# Mutation by mutation: a nanobody against a DUF4440 domain-containing protein

Target, a DUF4440 domain-containing protein from Actinomycetes (possibly one domain of it): MSGSDLDLAVEHYHQALDAFVMGDAAPQKKMFSTRDDVTLANPLGPPARGRSEVEKTMDRAVSLLREGEPTRFERISAYAGPDLGYIVEIERTRAKVTTIFRLEDEGWKVIHRHADPITSPRPIETVVQT

Starting nanobody: QVQLQESGGGLVQAGGSLRLSCAASGGTSDIRVMGWFRQAPGKEREFVAASEWESSNTYYADSVRGRFTISRDNAKNTVYLEMNSLKPEDTAVYYCAANDWFFPEALLPENIQFWGQGTQVTVSS

This is the structural model for those sequences.
Amino acid sequence: MSGSDLDLAVEHYHQALDAFVMGDAAPQKKMFSTRDDVTLANPLGPPARGRSEVEKTMDRAVSLLREGEPTRFERISAYAGPDLGYIVEIERTRAKVTTIFRLEDEGWKVIHRHADPITSPRPIETVVQT
Amino acid sequence: QVQLQESGGGLVQAGGSLRLSCAASGGTSDIRVMGWFRQAPGKEREFVAASEWESSNTYYADSVRGRFTISRDNAKNTVYLEMNSLKPEDTAVYYCAANDWFFPEALLPENIQFWGQGTQVTVSS
Repeated sequence: MSGSDLDLAVEHYHQALDAFVMGDAAPQKKMFSTRDDVTLANPLGPPARGRSEVEKTMDRAVSLLREGEPTRFERISAYAGPDLGYIVEIERTRAKVTTIFRLEDEGWKVIHRHADPITSPRPIETVVQT
Repeated sequence: QVQLQESGGGLVQAGGSLRLSCAASGGTSDIRVMGWFRQAPGKEREFVAASEWESSNTYYADSVRGRFTISRDNAKNTVYLEMNSLKPEDTAVYYCAANDWFFPEALLPENIQFWGQGTQVTVSS
């Protein structure tokens, strides 16, 4: 990955997400770090932790997807440090997503993705457990 | 509270067609996905098809792709399942399903928030 290259990694990540909605997880798997400290937090259940569990989560999710249209991304914020950066985006119209990147020997890699679904606000009595 | 009512089930010969309808009421502005699951006797409930509410995306189980078509009428808060080239293995109770959020895991039966009561589809050989 070359110089100002978080922006290029983000472009490749977006392309990988477009492949994912078409049923092809391979580009997204390449964007994720192969180290065991990677995490993926989908909306339900605990975060997947470690490369193996992250890949299983991707495989399960992608098996439900076929022929999805390219995702529209709306940048909310971004930060690029020398070896760590992040983006916060809307993936229209499904999710608010934070993606954290680390610079590794092979280039910028995703080490965490947290996707929270976009829902309507609800009265407090419907979301508070007693 | 979203409520779902199915209609359109029945008996049909193999190779025939049926159209299922599911009308949503109550809280419908919160719906993000609606779709169909089915359950044959002695089997687990399985995903059939789904339509995202605010996009053109549709999703199909591989067993029905090319034969079934999901569509929606937003003015009526209704989804339709057009079932063509029906086979005896399509025999099941078909359930309408909806969530007020969508992510791929929302298509798993354990993550569905709202269910209809089901309509029987029987395909005779």

DUF stands for "domain of unknown function". Every structure and every effect on binding described here is a computer model's reasonable guess, and none has been measured.

## The site and the starting interface

The target's site mixes two characters. One part is greasy: Leu17, Phe20, Val21, Ala61 and Leu64 on helices, with Pro43 and Leu44 on a nearby loop. The other is charged, with Arg60, Arg66, Arg92 and Arg94 set among acidic residues such as Glu67 and Glu69.

The nanobody reaches this surface mainly through its three variable loops, CDR1, CDR2 and CDR3. Its residues are numbered sequentially along the chain. In the starting model, CDR2 handles much of the charged part: Glu52 forms a salt bridge with the target's Arg94, while Ser56 and Asn57 hydrogen-bond to the target's Glu69. CDR3 covers the greasy part, with Trp101 and Phe103 against the target's Pro43 and Pro104 against its Ala61 and Leu65. Just outside CDR2, the binder's Asp62 pairs with the target's Arg66.

Each variant below is compared with the reference, the design that currently leads. The starting nanobody is the first reference.

## Ser56 to Ala

This variant changes one CDR2 residue, Ser56 to Ala, and computed binding stays about the same, so the reference is kept. Ser56 hydrogen-bonds to the target's Glu69. Alanine has no polar group to do this and only grazes that residue. Elsewhere, the binder's Asp30 now rests against the target's Ser120, while its Leu107 loses contact with the target's Leu64. The lost hydrogen bond is probably worth little in this pose.

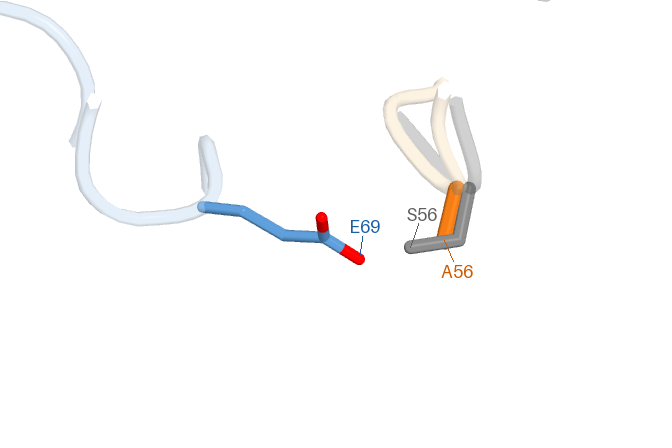
Ser56 to Ala beside the target's Glu69, with the old side chain in gray, the new one in orange and the target in blue. Only one of the repeated predictions is pictured each time, with dashes for its possible hydrogen bonds; the text counts only contacts that most of the models share.

## Leu107 to Val

Here a CDR3 residue is trimmed, Leu107 to Val, and predicted binding is again roughly unchanged. The reference stays. Leu107 lies against the target's Leu64, a greasy pairing. The model does not place the variant reliably, so valine's own contacts are unknown. Valine is smaller but still greasy, which may be why so little changes.

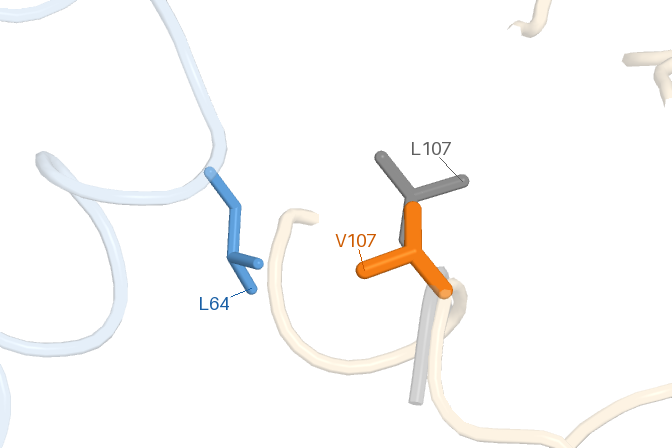
Leu107 to Val near the target's Leu64.

## Asp30 to Tyr, Arg32 to His, Phe102 to Ala

Two CDR1 mutations, Asp30 to Tyr and Arg32 to His, join Phe102 to Ala in CDR3. Predicted binding is weaker, and the reference does not change. In the reference, Asp30 hydrogen-bonds to the target's Ser120, Arg32 lightly touches its Ile118 and Ser120, and Phe102 lies against its Arg94. The variant has no dependable modelled pose to compare. Alanine is too small to replace the phenylalanine's contact, which may contribute, but the mutations' separate effects cannot be told apart.

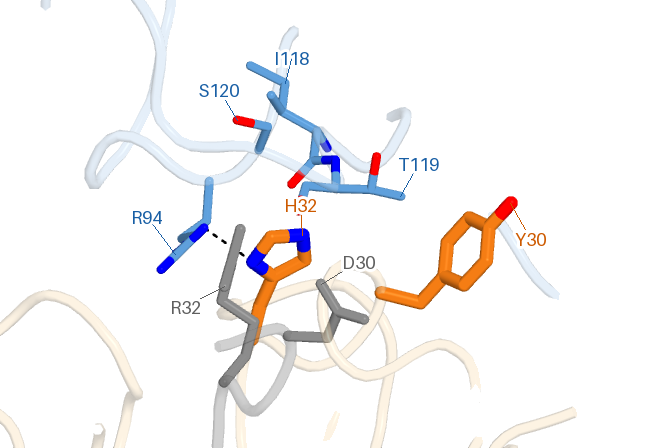
Asp30 to Tyr and Arg32 to His, with the target's Arg94, Ile118, Thr119 and Ser120.

## Asp100 to Thr, Trp101 to Tyr, Phe103 to Ile

Three CDR3 residues change together: Asp100 to Thr, Trp101 to Tyr and Phe103 to Ile. Computed binding goes up by a large margin, and this variant becomes the new reference, carrying all three mutations forward.

The binder's pose shifts. Asp100 gives up a salt bridge with the target's Arg122, and Thr100 makes only light contacts. Tyr101 keeps the tryptophan's hold on the target's Pro43 and Pro117 but leaves Leu44. Ile103 still meets Pro43, without the phenylalanine's contacts to Ala95 and Ala115.

Other parts of the binder rearrange. Glu52 now forms a salt bridge with the target's Arg92, Arg32 rests against its Thr93, and the backbones of Phe102 and Thr93 hydrogen-bond. In exchange, Ser56 and Asn57 lose their hydrogen bonds to Glu69, and Pro104 leaves Leu65. The smaller side chains may let CDR3 settle differently, but the gain belongs to the group, not to any one mutation.

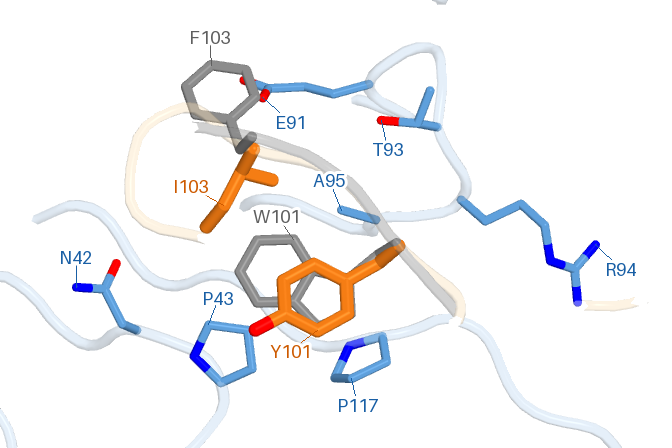
Trp101 to Tyr and Phe103 to Ile, with the old binder laid onto the new pose, near the target's Pro43, Arg94 and Pro117.

## Tyr101 to Arg

With the new reference in place, Tyr101 to Arg is tried alone, and predicted binding is far weaker. The reference stays. Tyr101 sits in CDR3 against the target's Pro43 and Pro117. No reliable pose is available for the arginine. An aromatic ring suits a proline surface, and a charged, flexible chain is probably a poor substitute.

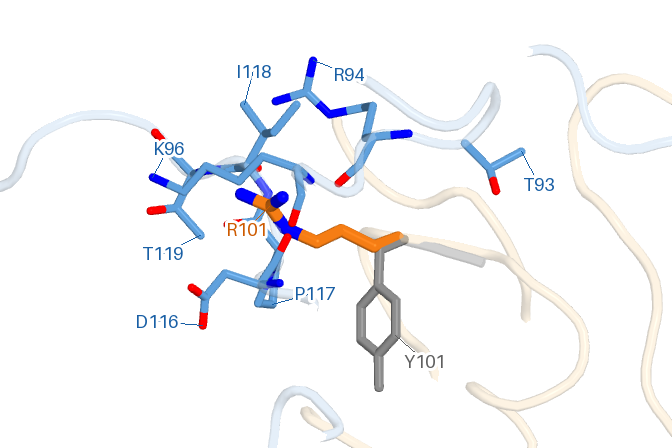
Tyr101 to Arg, with the variant laid onto the earlier design's pose, near the target's Arg94, Pro117 and Ile118.

## Asp30 to Tyr, Ser55 to Glu, Leu108 to Val

This variant combines Asp30 to Tyr in CDR1, Ser55 to Glu in CDR2 and Leu108 to Val in CDR3. Computed binding drops sharply, leaving the reference as it was. In the shifted pose, Asp30 forms a salt bridge with the target's Arg94, Ser55 lightly touches its Glu69, and Leu108 covers its Arg60 and Ala61. The variant's contacts cannot be read with confidence. Tyrosine cannot supply the negative charge that pairs with Arg94, a plausible part of the loss, though the three effects remain tangled.

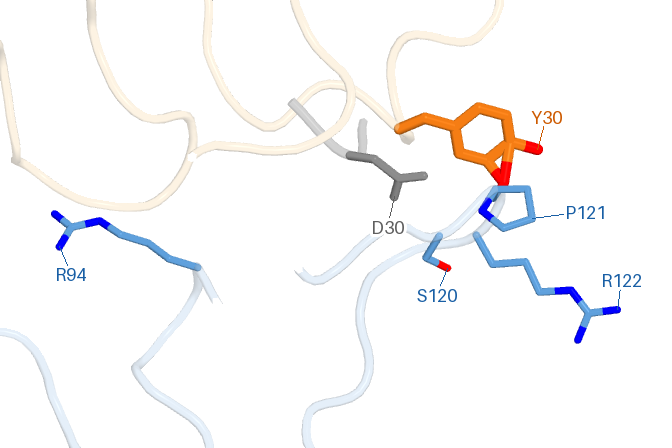
Asp30 to Tyr near the target's Arg94, Ser120, Pro121 and Arg122.

## Ser55 to Val

Ser55 to Val tests that CDR2 position by itself, and predicted binding is weaker, so the mutation is not kept. Serine makes only a light contact with the target's Glu69. Valine touches Glu69 just as lightly and reaches Arg92 too. A greasy side chain probably gains little beside two charged residues.

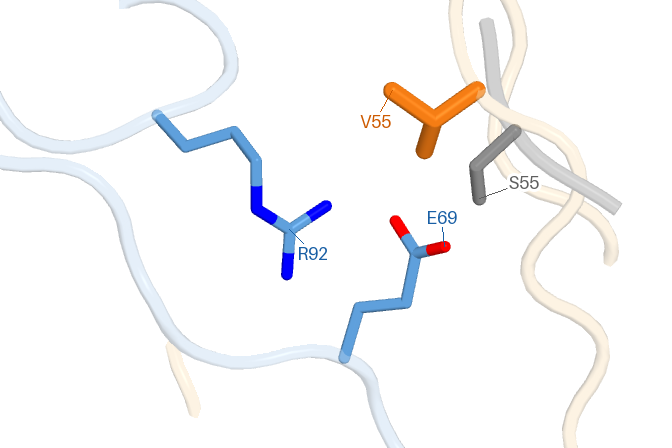
Ser55 to Val beside the target's Glu69 and Arg92.

## Pro104 to Tyr

In CDR3, Pro104 to Tyr takes computed binding down by a wide margin, and the reference holds. Yet the contacts look richer. Proline sits against the target's Phe20 and Val21, while tyrosine keeps both and adds Leu17 and Thr71. The binder's Phe102 also gains contact with Arg92. These contacts do not explain the drop. Extra contact evidently does not guarantee a better prediction.

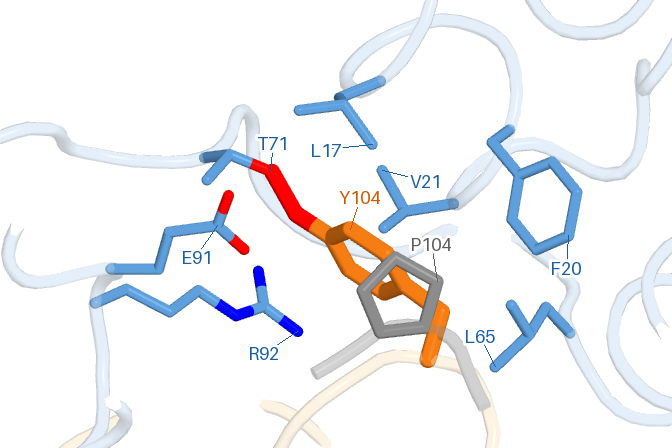
Pro104 to Tyr over the target's Leu17, Phe20, Val21 and Thr71.

## Ile112 to Arg

Ile112 to Arg, late in CDR3, makes predicted binding much weaker, and the reference is unchanged. Both side chains only brush the target's Leu44, and the binder's Leu107 picks up contact with Leu65. The charge of arginine probably suits a greasy leucine poorly, although so light a contact hardly accounts for so large a fall.

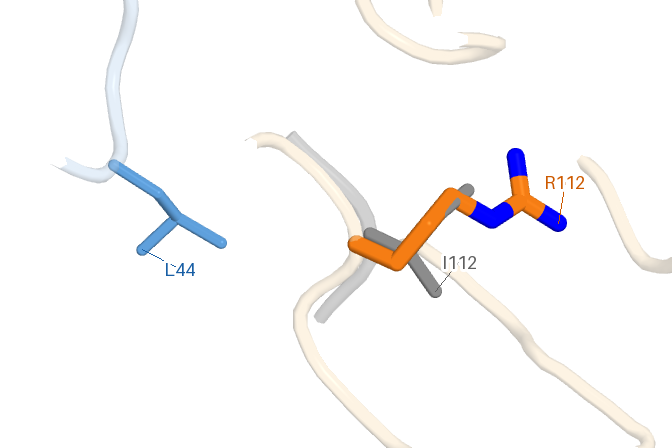
Ile112 to Arg beside the target's Leu44.

## Arg32 to Gly

This variant strips a CDR1 side chain away, Arg32 to Gly, and computed binding goes up. It becomes the new reference, with Gly32 added to Thr100, Tyr101 and Ile103.

Arg32 lies against the target's Thr93 and Arg94, placing two positive charges close together. Gly32 barely meets either residue. Around it, the backbones of Asp30 and Ile31 now hydrogen-bond to Arg94, and Glu54 forms a salt bridge with it. Removing the like charge probably makes Arg94 easier to engage.

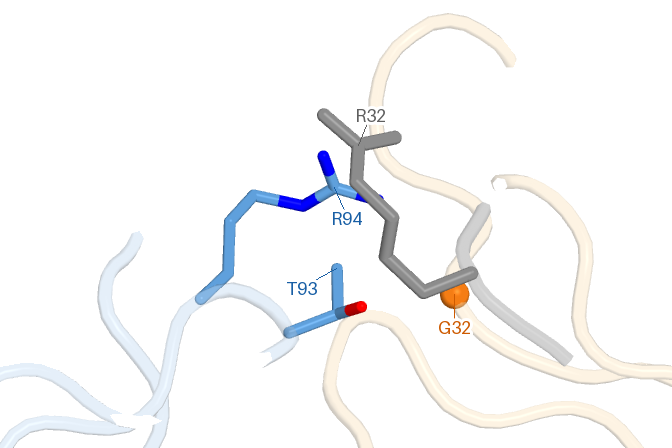
Arg32 to Gly next to the target's Thr93 and Arg94.

## Ser55 to Gly, Phe102 to Leu, Ile103 to Val

One CDR2 mutation, Ser55 to Gly, is combined with Phe102 to Leu and Ile103 to Val in CDR3. Predicted binding is far weaker, and none of them is carried forward. In the reference, Ser55 lightly touches the target's Glu69, Phe102 shares a backbone-to-backbone hydrogen bond with Thr93, and Ile103 rests on Pro43. The model gives no trustworthy arrangement for the variant, so the contacts cannot show which change matters most.

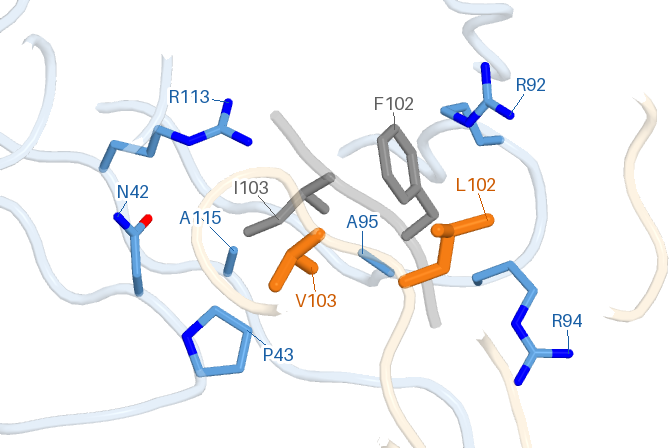
Phe102 to Leu and Ile103 to Val, with the target's Pro43, Arg94 and Ala115 among the residues drawn.

## Thr100 to Leu, Ile103 to Thr, Ile112 to Phe

Three CDR3 mutations, Thr100 to Leu, Ile103 to Thr and Ile112 to Phe, send computed binding down steeply. The reference remains. There, the backbone of Thr100 hydrogen-bonds to the target's Arg94, Ile103 covers Pro43, and Ile112 skims Leu44. The variant's pose is too uncertain to interpret. Threonine is more polar than isoleucine and may suit Pro43 less well, but nothing here isolates that effect.

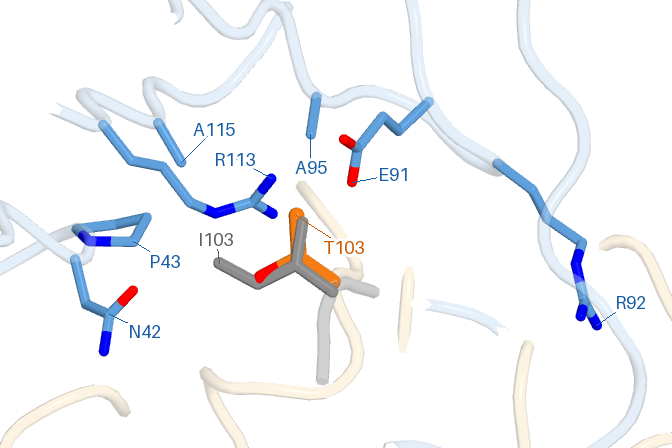
Ile103 to Thr near the target's Asn42, Pro43 and Ala115.

## Glu52 to Thr, Ile103 to Thr, Asn111 to Ala

Ile103 to Thr returns, now with Glu52 to Thr in CDR2 and Asn111 to Ala in CDR3. Again predicted binding is much weaker, and the reference stands. Glu52 forms a salt bridge with the target's Arg92, Ile103 meets Pro43, and Asn111 has slight contact with Asn42 and Leu44. The variant cannot be placed reliably. Threonine carries no charge to pair with Arg92, a likely handicap, but its share of the loss is unknown.

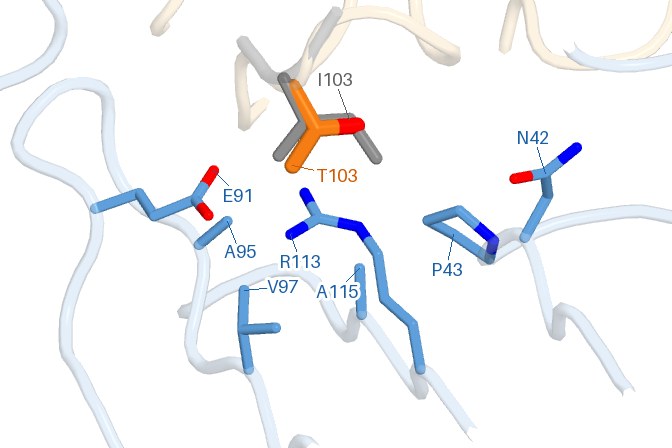
Ile103 to Thr near the target's Asn42, Pro43 and Ala95.

## Glu52 to Asp, Tyr101 to Arg, Glu105 to Asp

Two acids are shortened, Glu52 to Asp and Glu105 to Asp, alongside Tyr101 to Arg. Computed binding falls heavily, and the reference is retained. Glu52 pairs with the target's Arg92, Tyr101 lies against Pro43 and Pro117, and Glu105 rests on Asn42 and Ala61. No dependable contacts are available for the variant. Tyr101 to Arg alone causes a large drop in the earlier reference, so it probably contributes here. What the shorter acids do is unresolved.

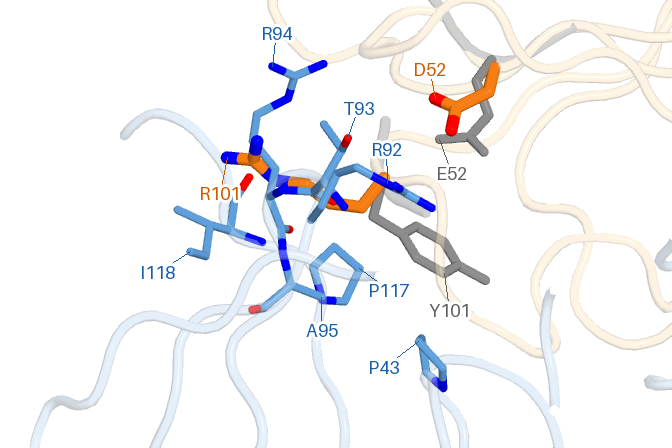
Glu52 to Asp and Tyr101 to Arg, with the variant laid onto the earlier design's pose, near the target's Pro43, Arg92 and Pro117.

## Ile31 to Met, Glu54 to Val, Tyr101 to Phe

This variant joins Ile31 to Met in CDR1, Glu54 to Val in CDR2 and Tyr101 to Phe in CDR3. Predicted binding is weaker, and the reference is kept. Much of the interface survives: the backbone of residue 31 still hydrogen-bonds to the target's Arg94, and Phe101 still covers Pro43 and Pro117. Leu107 even gains contact with Leu64. The visible loss is at position 54, where valine cannot form glutamate's salt bridge with Arg94. That may explain the decline, but the mutations are not separated.

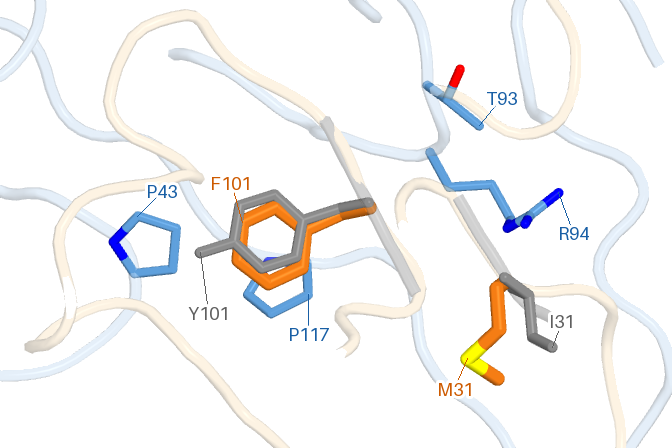
Ile31 to Met and Tyr101 to Phe, with the target's Pro43, Thr93, Arg94 and Pro117.

## Leu107 to Val, in the new pose

Leu107 to Val is tried again, now in the current reference, and computed binding goes down by a large margin. The mutation is dropped. Leu107 only lightly touches the target's Leu64 and Leu65, whereas Val107 sits firmly against both and against Ala61. Ile103 also gains Asn42 and Ala115, while Glu105 loses Ala61 and Gln113 loses Leu44. The contacts do not account for so large a fall. The same mutation changes little in the starting design, so its effect depends on the surrounding interface.

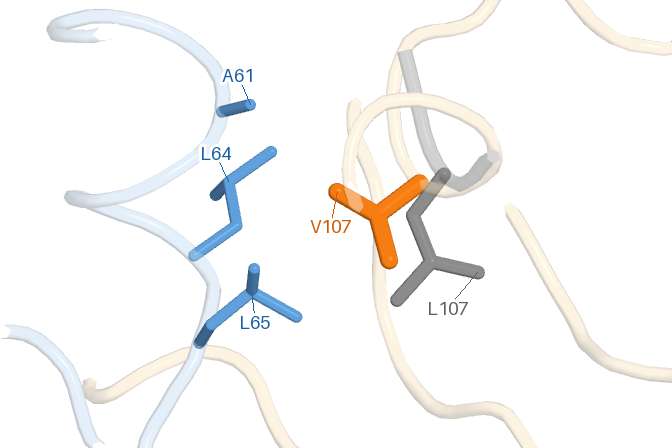
Leu107 to Val over the target's Ala61, Leu64 and Leu65.

## Asn57 to Ser

In CDR2, Asn57 to Ser makes predicted binding stronger, and the variant becomes the reference. Asn57 lies against the target's Gly68 and Glu69, and its side chain hydrogen-bonds to the backbone of Glu69. Ser57 keeps that hydrogen bond but not the broader contact, and the backbone of neighboring Ser56 now hydrogen-bonds to Glu69. The smaller serine may let this stretch of CDR2 fit more comfortably.

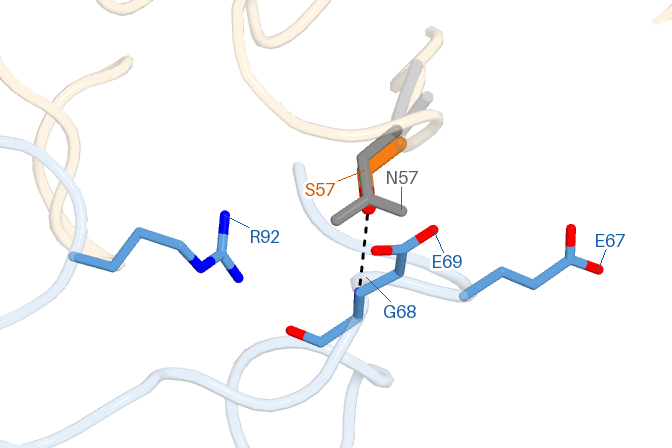
Asn57 to Ser near the target's Glu67, Gly68 and Glu69.

## The final design

The last reference is the best design overall. It carries Gly32, Ser57, Thr100, Tyr101 and Ile103, and its predicted binding is far stronger than that of the starting nanobody. The model is confident in this interface, but whether the design really binds is unknown.

Final nanobody: QVQLQESGGGLVQAGGSLRLSCAASGGTSDIGVMGWFRQAPGKEREFVAASEWESSSTYYADSVRGRFTISRDNAKNTVYLEMNSLKPEDTAVYYCAANTYFIPEALLPENIQFWGQGTQVTVSS

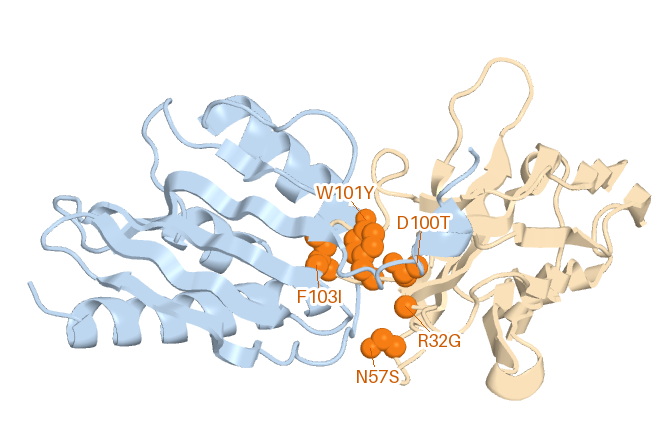
The whole final complex, with the target in pale blue, the binder in pale orange and the side chains that differ from the start as orange spheres.

## What this target wants from a binder

The predictions favor acids facing the target's arginines. In the final model, Glu52 pairs with Arg92, Glu54 with Arg94, Asp62 with Arg66 and Glu110 with Arg60. Replacing Glu52 or Glu54 accompanies weaker predictions, but only in combination with other mutations, and Asp62 and Glu110 are never varied. At position 32, close to Arg94, the evidence is cleaner: glycine is favored over arginine.

Near Glu69, the predictions favor small, polar residues. Serine does better than asparagine at position 57 and better than valine at position 55. At position 56, serine and alanine are about equal in the starting pose, the only one where they are compared.

Over Pro43 and Pro117, position 101 appears to need an aromatic ring. Tyrosine is the favored choice, and arginine is strongly disfavored. Phenylalanine keeps the contacts but is tested only within a weaker group. Isoleucine at position 103 belongs to the successful CDR3 trio, while valine and threonine there appear only in losing combinations, so its own value is likely but unproven.

Along the greasy helices, Pro104 against Phe20 and Val21 is favored over a larger tyrosine. Leu107 is worth keeping in the final pose, although the starting design tolerates valine there. Nearby, arginine at position 112 is best avoided.

Finally, more contact is not always better. Tyr104 and Val107 both touch more of the target, yet both predictions fall sharply. A mutation is best judged in the pose where it will be used, and ideally by itself.